Biochemist: The target is a monooxygenase from Streptomonospora alba, possibly one domain of it: MSGMGDDEEEYHGPATLVAGGAEAEVEVHVSGHFDPLEGGYRWVGRVSADPVADAAYTSGDTAIVLRTPEGHEGRGKLAETNVWGGYRIVGSGTPPFAVPQVTPDED

The starting binder is a nanobody, numbered sequentially along its chain: QVQLVESGGGSVQAGGSLRLSCAASGSGFIINVMGWYRQAPGKQRELVAAIGRNGSTVYADFVKGRFTISRDNAKNTVYLQMNSLKPEDTAVYYCKAIVSTPYDPFDLFDYWGQGTQVTVSS

A model of the two together, with the target as the first chain:
Amino acid sequence: MSGMGDDEEEYHGPATLVAGGAEAEVEVHVSGHFDPLEGGYRWVGRVSADPVADAAYTSGDTAIVLRTPEGHEGRGKLAETNVWGGYRIVGSGTPPFAVPQVTPDED
Amino acid sequence: QVQLVESGGGSVQAGGSLRLSCAASGSGFIINVMGWYRQAPGKQRELVAAIGRNGSTVYADFVKGRFTISRDNAKNTVYLQMNSLKPEDTAVYYCKAIVSTPYDPFDLFDYWGQGTQVTVSS
């Protein structure tokens, strides 16, 4: 039941990307973890290729919102990609997927 | 393994219309983005319009509502309806596709067509 993956939440599947004042339905793979150095939740991922993301990135308007089908929203930004591929996304705070509450007396 | 074939180019007078088509052939891929770029002599190739798998679209500023991109996913074909053409629209128009395999949407490849000439005379 435990394992390194059980402490890290993730989502694979469709999502709505809001970037540059436009929306697109994309495929995403996002995951996150609590970052003890920064004292907050951090999440990262990739979005499938879509012209909305490309236009936003090339215009310098990299702020995004990612919304998954269960209604979770995360705010982040488009980061560099190394090819004509999907963009990397990074965010802090509320992720676009469910994160179970961690009970304080659990070790 | 993906080939793109453009058609519909040609010569028209200013104010006229053309419809470009680009059909993608091949199997075992998902086409994530299709779009049109153009290159006039002595200029860099520039984006005209692009359309995503689910219908999201972007247009270059110079289009100003004159062109419409559309996509028929069943035929793997993208269209560019060009209206109110101006002499400065004269260029070679290239189709581009960004594709992935069905099992990894982040393993991406791009392909270009051979180009089709559009000439707009005053």

Where does it sit?

Structural biologist: Across the target's strands around Glu25 and Arg46, the Ser48–Asp50 loop, the helix at Pro51, and the loop bearing Trp84. The nanobody's CDR1 and CDR2 cover Ala49–Pro51, while CDR3 reaches Glu27, Arg46 and Trp84. All structures and outcomes here are model predictions, untested by experiment.

Biochemist: Take Asn32Phe in CDR1, where the asparagine only grazes target Ala49.

Structural biologist: It is predicted to strengthen binding and becomes the incumbent. Phe32 lies against target Ser48 and Ala49, probably burying more of that loop, although binder Ser56 and Val58 lose contact with target Ala24 and Val52, respectively.

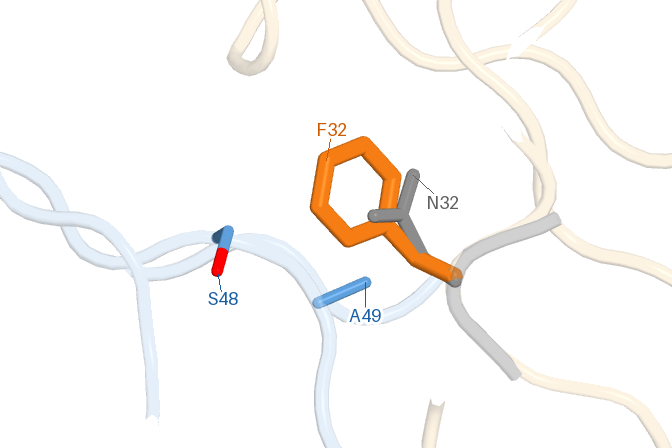
Asn32Phe beside target Ser48 and Ala49, with the old side chain gray, the new one orange and target residues blue. Only one of the repeated predictions is pictured each time, with dashes for its possible hydrogen bonds; the text follows the consensus of the predictions, so the two can differ.

Biochemist: What about Ile98Lys? That CDR3 isoleucine rests on target Trp84.

Structural biologist: Predicted affinity decreases, so Ile98 stays. The lysine touches target Ala49 instead, and its charge may be a poor replacement for nonpolar packing.

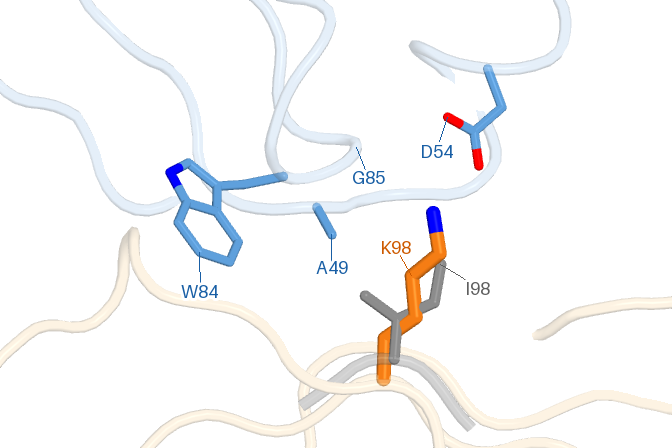
Ile98Lys with target Ala49, Asp54, Trp84 and Gly85.

Biochemist: And Ser56Thr/Asp110Thr? Ser56 in CDR2 hydrogen-bonds to target Asp50, and Asp110 in CDR3 leans on target Trp84.

Structural biologist: The predicted effect is strongly negative, with no reliable binding mode. Threonine keeps a hydroxyl, but its methyl might crowd position 56; either mutation could be responsible.

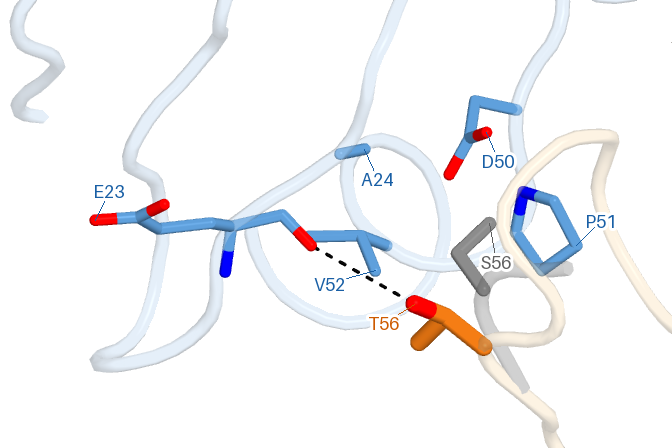
Ser56Thr near target Ala24, Asp50 and Pro51.

Biochemist: Suppose Ser56Tyr alone replaces that partner of target Asp50.

Structural biologist: It is predicted to weaken binding greatly, leaving the placement uncertain. A hydroxyl at the end of a large ring probably cannot reproduce serine's short reach.

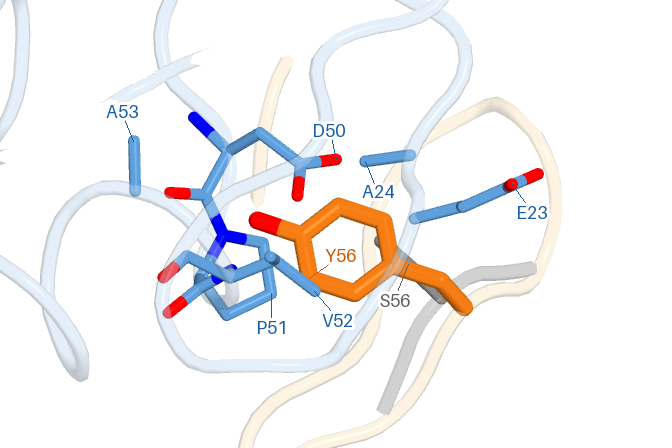
Ser56Tyr laid onto the incumbent's pose, near target Ala24, Asp50 and Pro51.

Biochemist: How does Asp104Glu/Asp110Asn fare? In CDR3, Asp104 brushes target Arg46 and Asp110 contacts target Trp84.

Structural biologist: Predicted affinity decreases sharply. Neither new residue keeps a persistent contact with the target. These conservative changes may disturb the loop's shape, but their effects cannot be separated.

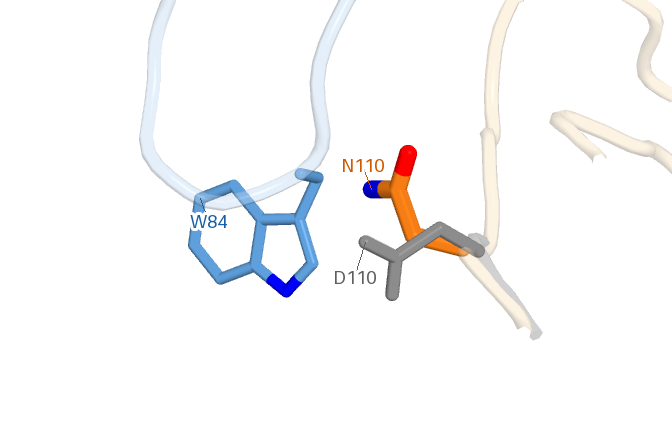
Asp110Asn and target Trp84.

Biochemist: Consider Ser56Arg/Asp110Pro, replacing the residues that meet target Asp50 and Trp84, respectively.

Structural biologist: The mutant is predicted to weaken binding severely and has no dependable pose. Arginine could complement this acidic surface but may be too long, and the proline could also matter.

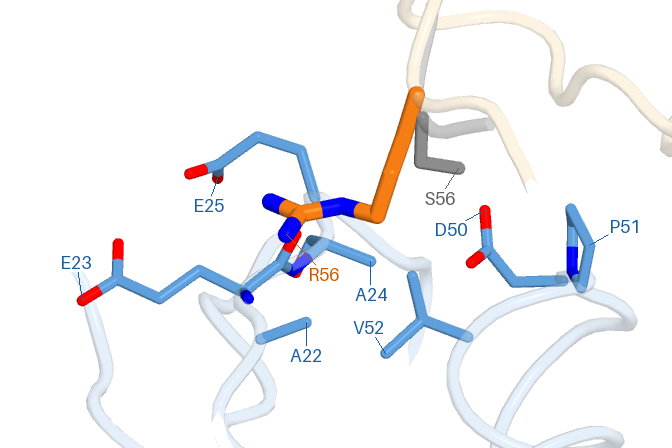
Ser56Arg laid onto the incumbent's pose, near target Glu23, Glu25 and Asp50.

Biochemist: What does Ile98Phe do to the side chain lying against target Trp84?

Structural biologist: Its predicted effect is strongly negative, and the complex becomes ill-defined. With lysine also disfavored, the position seems to need isoleucine's compact shape as well as its hydrophobicity.

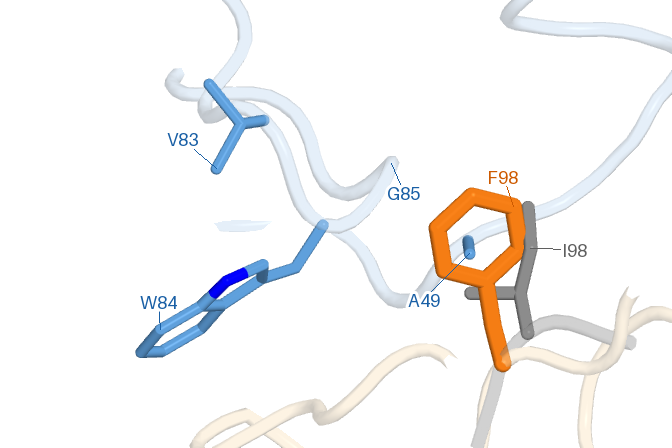
Ile98Phe among target Ala49, Val83, Trp84 and Gly85.

Biochemist: Next is Leu108Ser/Asp110Pro in CDR3. Leu108 touches target Ala49, and Asp110 touches target Trp84.

Structural biologist: Predicted affinity increases, making this the incumbent. Ser108 forms a backbone-to-backbone hydrogen bond with target Trp84, while Pro110 has no consistent contact. Binder Ile98 now meets target Ala49, Ser56 regains target Ala24, and Phe106 gains a backbone hydrogen bond to target Arg46. The pair may reseat CDR3, though neither mutation can take sole credit. Proline's presence here points toward arginine as the problem in Ser56Arg/Asp110Pro.

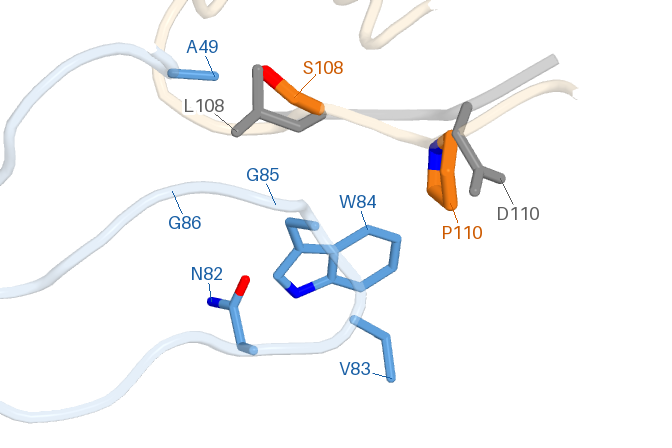
Leu108Ser/Asp110Pro with target Ala49, Asn82 and Trp84.

Biochemist: Then Val58Gly/Asp107Asn? Val58 in CDR2 sits on target Pro51, and Asp107 in CDR3 on target Trp84.

Structural biologist: Together they are predicted to weaken binding greatly, with no convincing arrangement of the partners. Glycine removes nonpolar packing and asparagine removes a charge; either loss might matter.

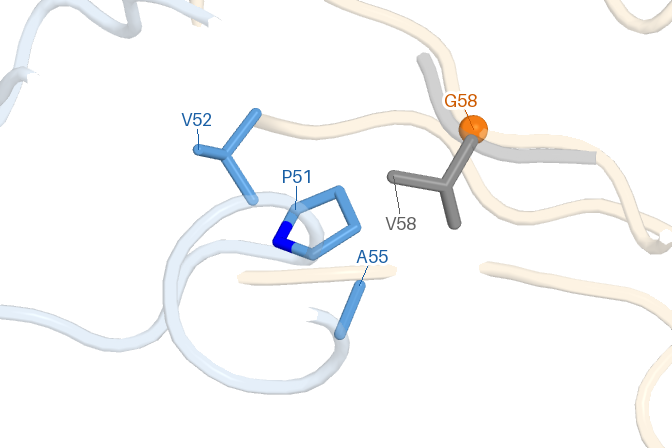
Val58Gly laid onto the incumbent's pose, beside target Pro51, Val52 and Ala55.

Biochemist: What of Ser56Tyr in this incumbent, where the serine touches target Ala24 and hydrogen-bonds to target Asp50?

Structural biologist: Again, predicted affinity decreases steeply and the pose is unreliable. The same result in both backgrounds suggests a local shortage of room.

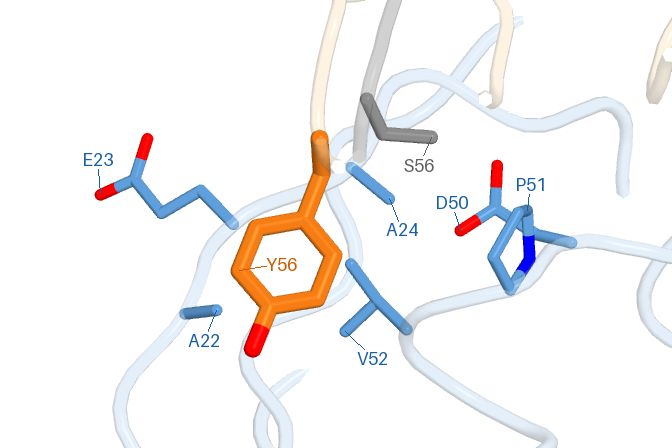
Ser56Tyr near target Ala24, Asp50 and Val52.

Biochemist: Take Phe32Val/Phe106Arg. Phe32 covers target Ser48 and Ala49. Phe106 spans target Glu27–His29 and Arg46–Ser48, with its backbone bond to Arg46.

Structural biologist: The predicted effect is severely negative, and no clear binding mode emerges. Both rings disappear, and arginine might repel target Arg46. Losing Phe106's broad packing is a plausible cause, but it is not isolated.

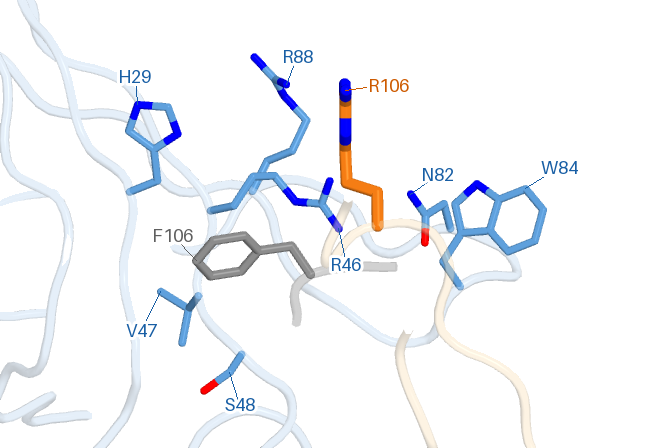
Phe106Arg laid onto the incumbent's pose, near target His29, Arg46 and Ser48.

Biochemist: And Gly52Ser/Asp107Ser? Gly52 in CDR2 skims target Asp50 and Pro51, while Asp107 contacts target Trp84.

Structural biologist: Predicted affinity decreases greatly, leaving the docking uncertain. Position 52 may have no room for a side chain, or CDR3 may need Asp107.

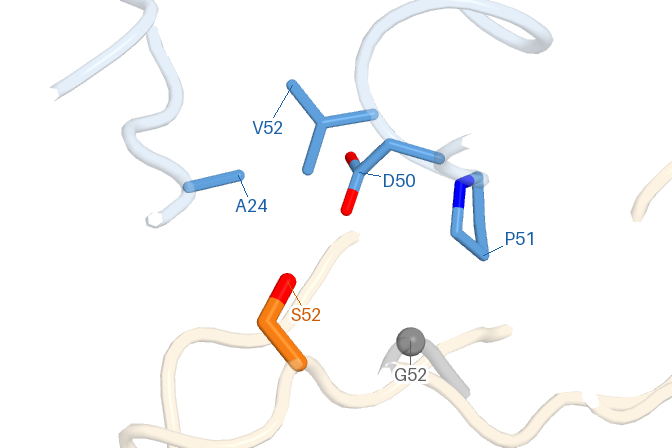
Gly52Ser with target Ala24, Asp50, Pro51 and Val52.

Biochemist: How about Val58Ile/Pro110Glu? Val58 rests on target Pro51; Pro110 has no regular partner on the target.

Structural biologist: This is predicted to weaken binding substantially. Ile58 keeps target Pro51 and adds Ala55, while Glu110 makes no lasting contact, so the contacts don't explain the loss. Giving up proline's rigidity is one possibility.

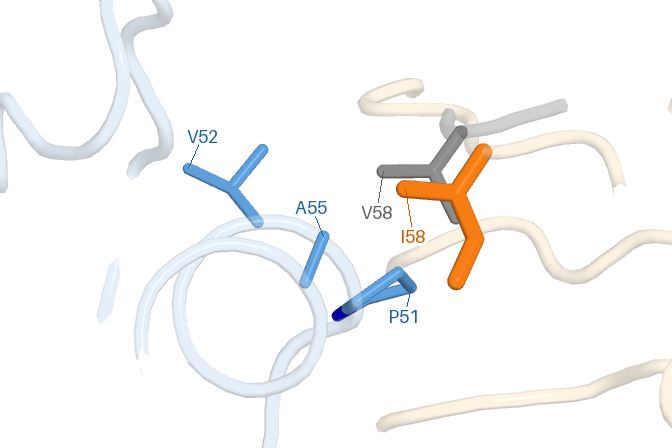
Val58Ile against target Pro51, Val52 and Ala55.

Biochemist: Now Ser108Asp, at the residue whose backbone hydrogen-bonds to that of target Trp84.

Structural biologist: The predicted effect is strongly negative, without a trustworthy pose. Aspartate could make the same backbone bond, but neutral leucine and serine both fit here, so placing a charge against the target loop may be the cost.

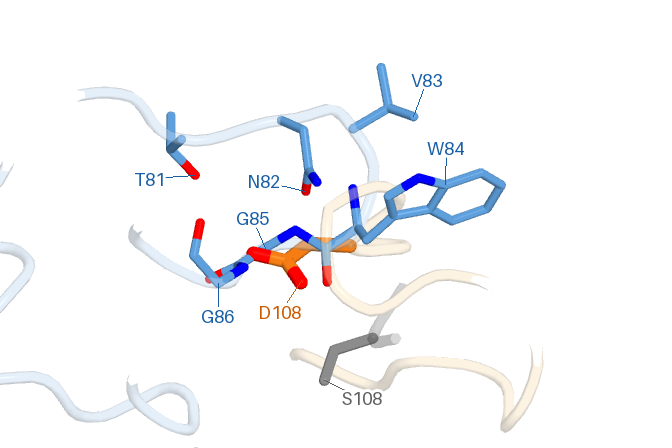
Ser108Asp laid onto the incumbent's pose, near target Asn82, Trp84 and Gly85.

Biochemist: What happens with Pro105Ile? In the incumbent, this CDR3 proline makes only glancing contact with target Ser48.

Structural biologist: Predicted affinity increases, and the mutant becomes the incumbent. Ile105 lies against target Glu27, plausibly covering the nonpolar stem of its side chain. A freer backbone might also help.

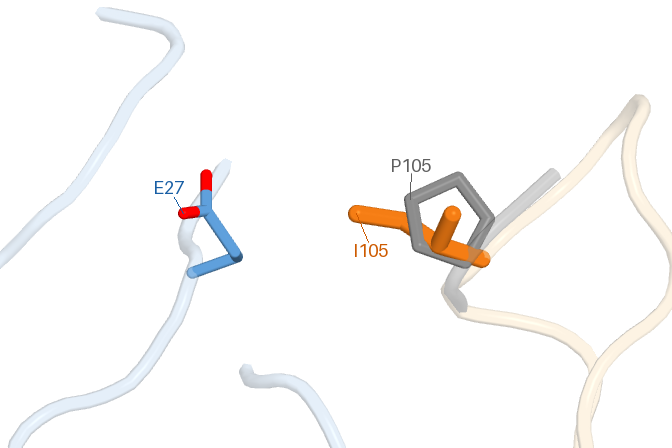
Pro105Ile beside target Glu27.

Biochemist: And Phe32His, replacing the ring over target Ser48 and Ala49?

Structural biologist: Predicted affinity is essentially unchanged, so Phe32 stays. His32 keeps the Ala49 contact but not Ser48, suggesting that a smaller, more polar ring can suffice.

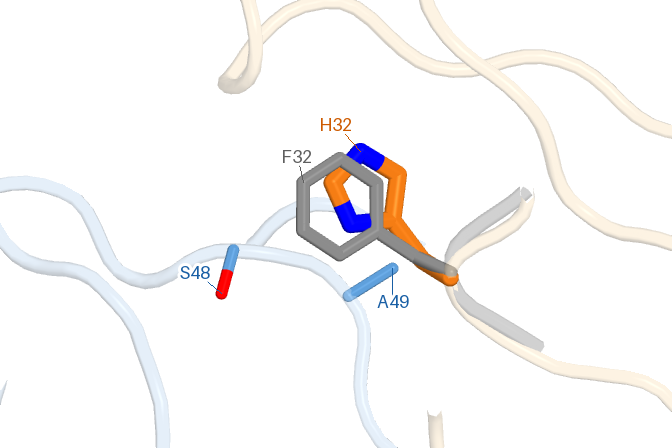
Phe32His beside target Ser48 and Ala49.

Biochemist: Which design comes out best overall?

Structural biologist: Asn32Phe/Pro105Ile/Leu108Ser/Asp110Pro, with a confidently modelled interface and much higher predicted affinity than the start: QVQLVESGGGSVQAGGSLRLSCAASGSGFIIFVMGWYRQAPGKQRELVAAIGRNGSTVYADFVKGRFTISRDNAKNTVYLQMNSLKPEDTAVYYCKAIVSTPYDIFDSFPYWGQGTQVTVSS

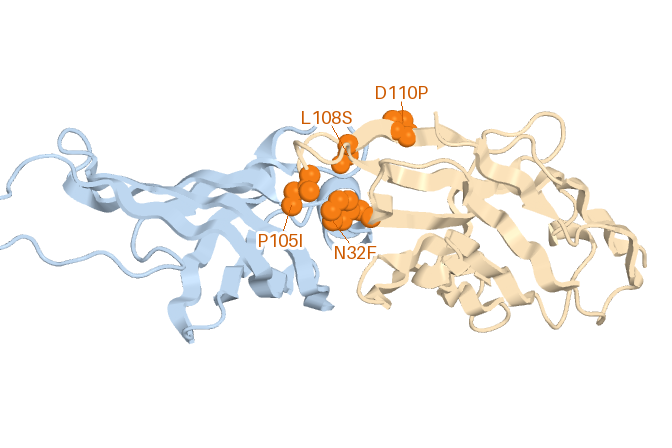
The final complex, with the target pale blue, the binder pale orange and side chains differing from the start as orange spheres.

Biochemist: So what does this target want from a binder?

Structural biologist: The predictions favor close, largely nonpolar coverage of its Ser48–Pro51 stretch: a ring at binder position 32, Val33 over target Ala49–Pro51, compact Ile98 on target Ala49, and Ala50 and Val58 on target Pro51. In CDR2, Asn54 hydrogen-bonds to the backbone of target Glu25 and small Ser56 to target Asp50.

In CDR3, they favor Ile105 on target Glu27, aromatic Phe106 across the strands at His29 and Arg46, and Ser108 paired with Pro110. In the final model, Phe109 and Pro110 supply the packing on target Trp84, and the Ser108 backbone bond is no longer evident.

They disfavor bulk at binder position 56, lysine or phenylalanine at 98, and aspartate at 108. Changes at Gly52, Val58, Asp104, Phe106 and Asp107 also warrant caution, though these appear only in paired mutations.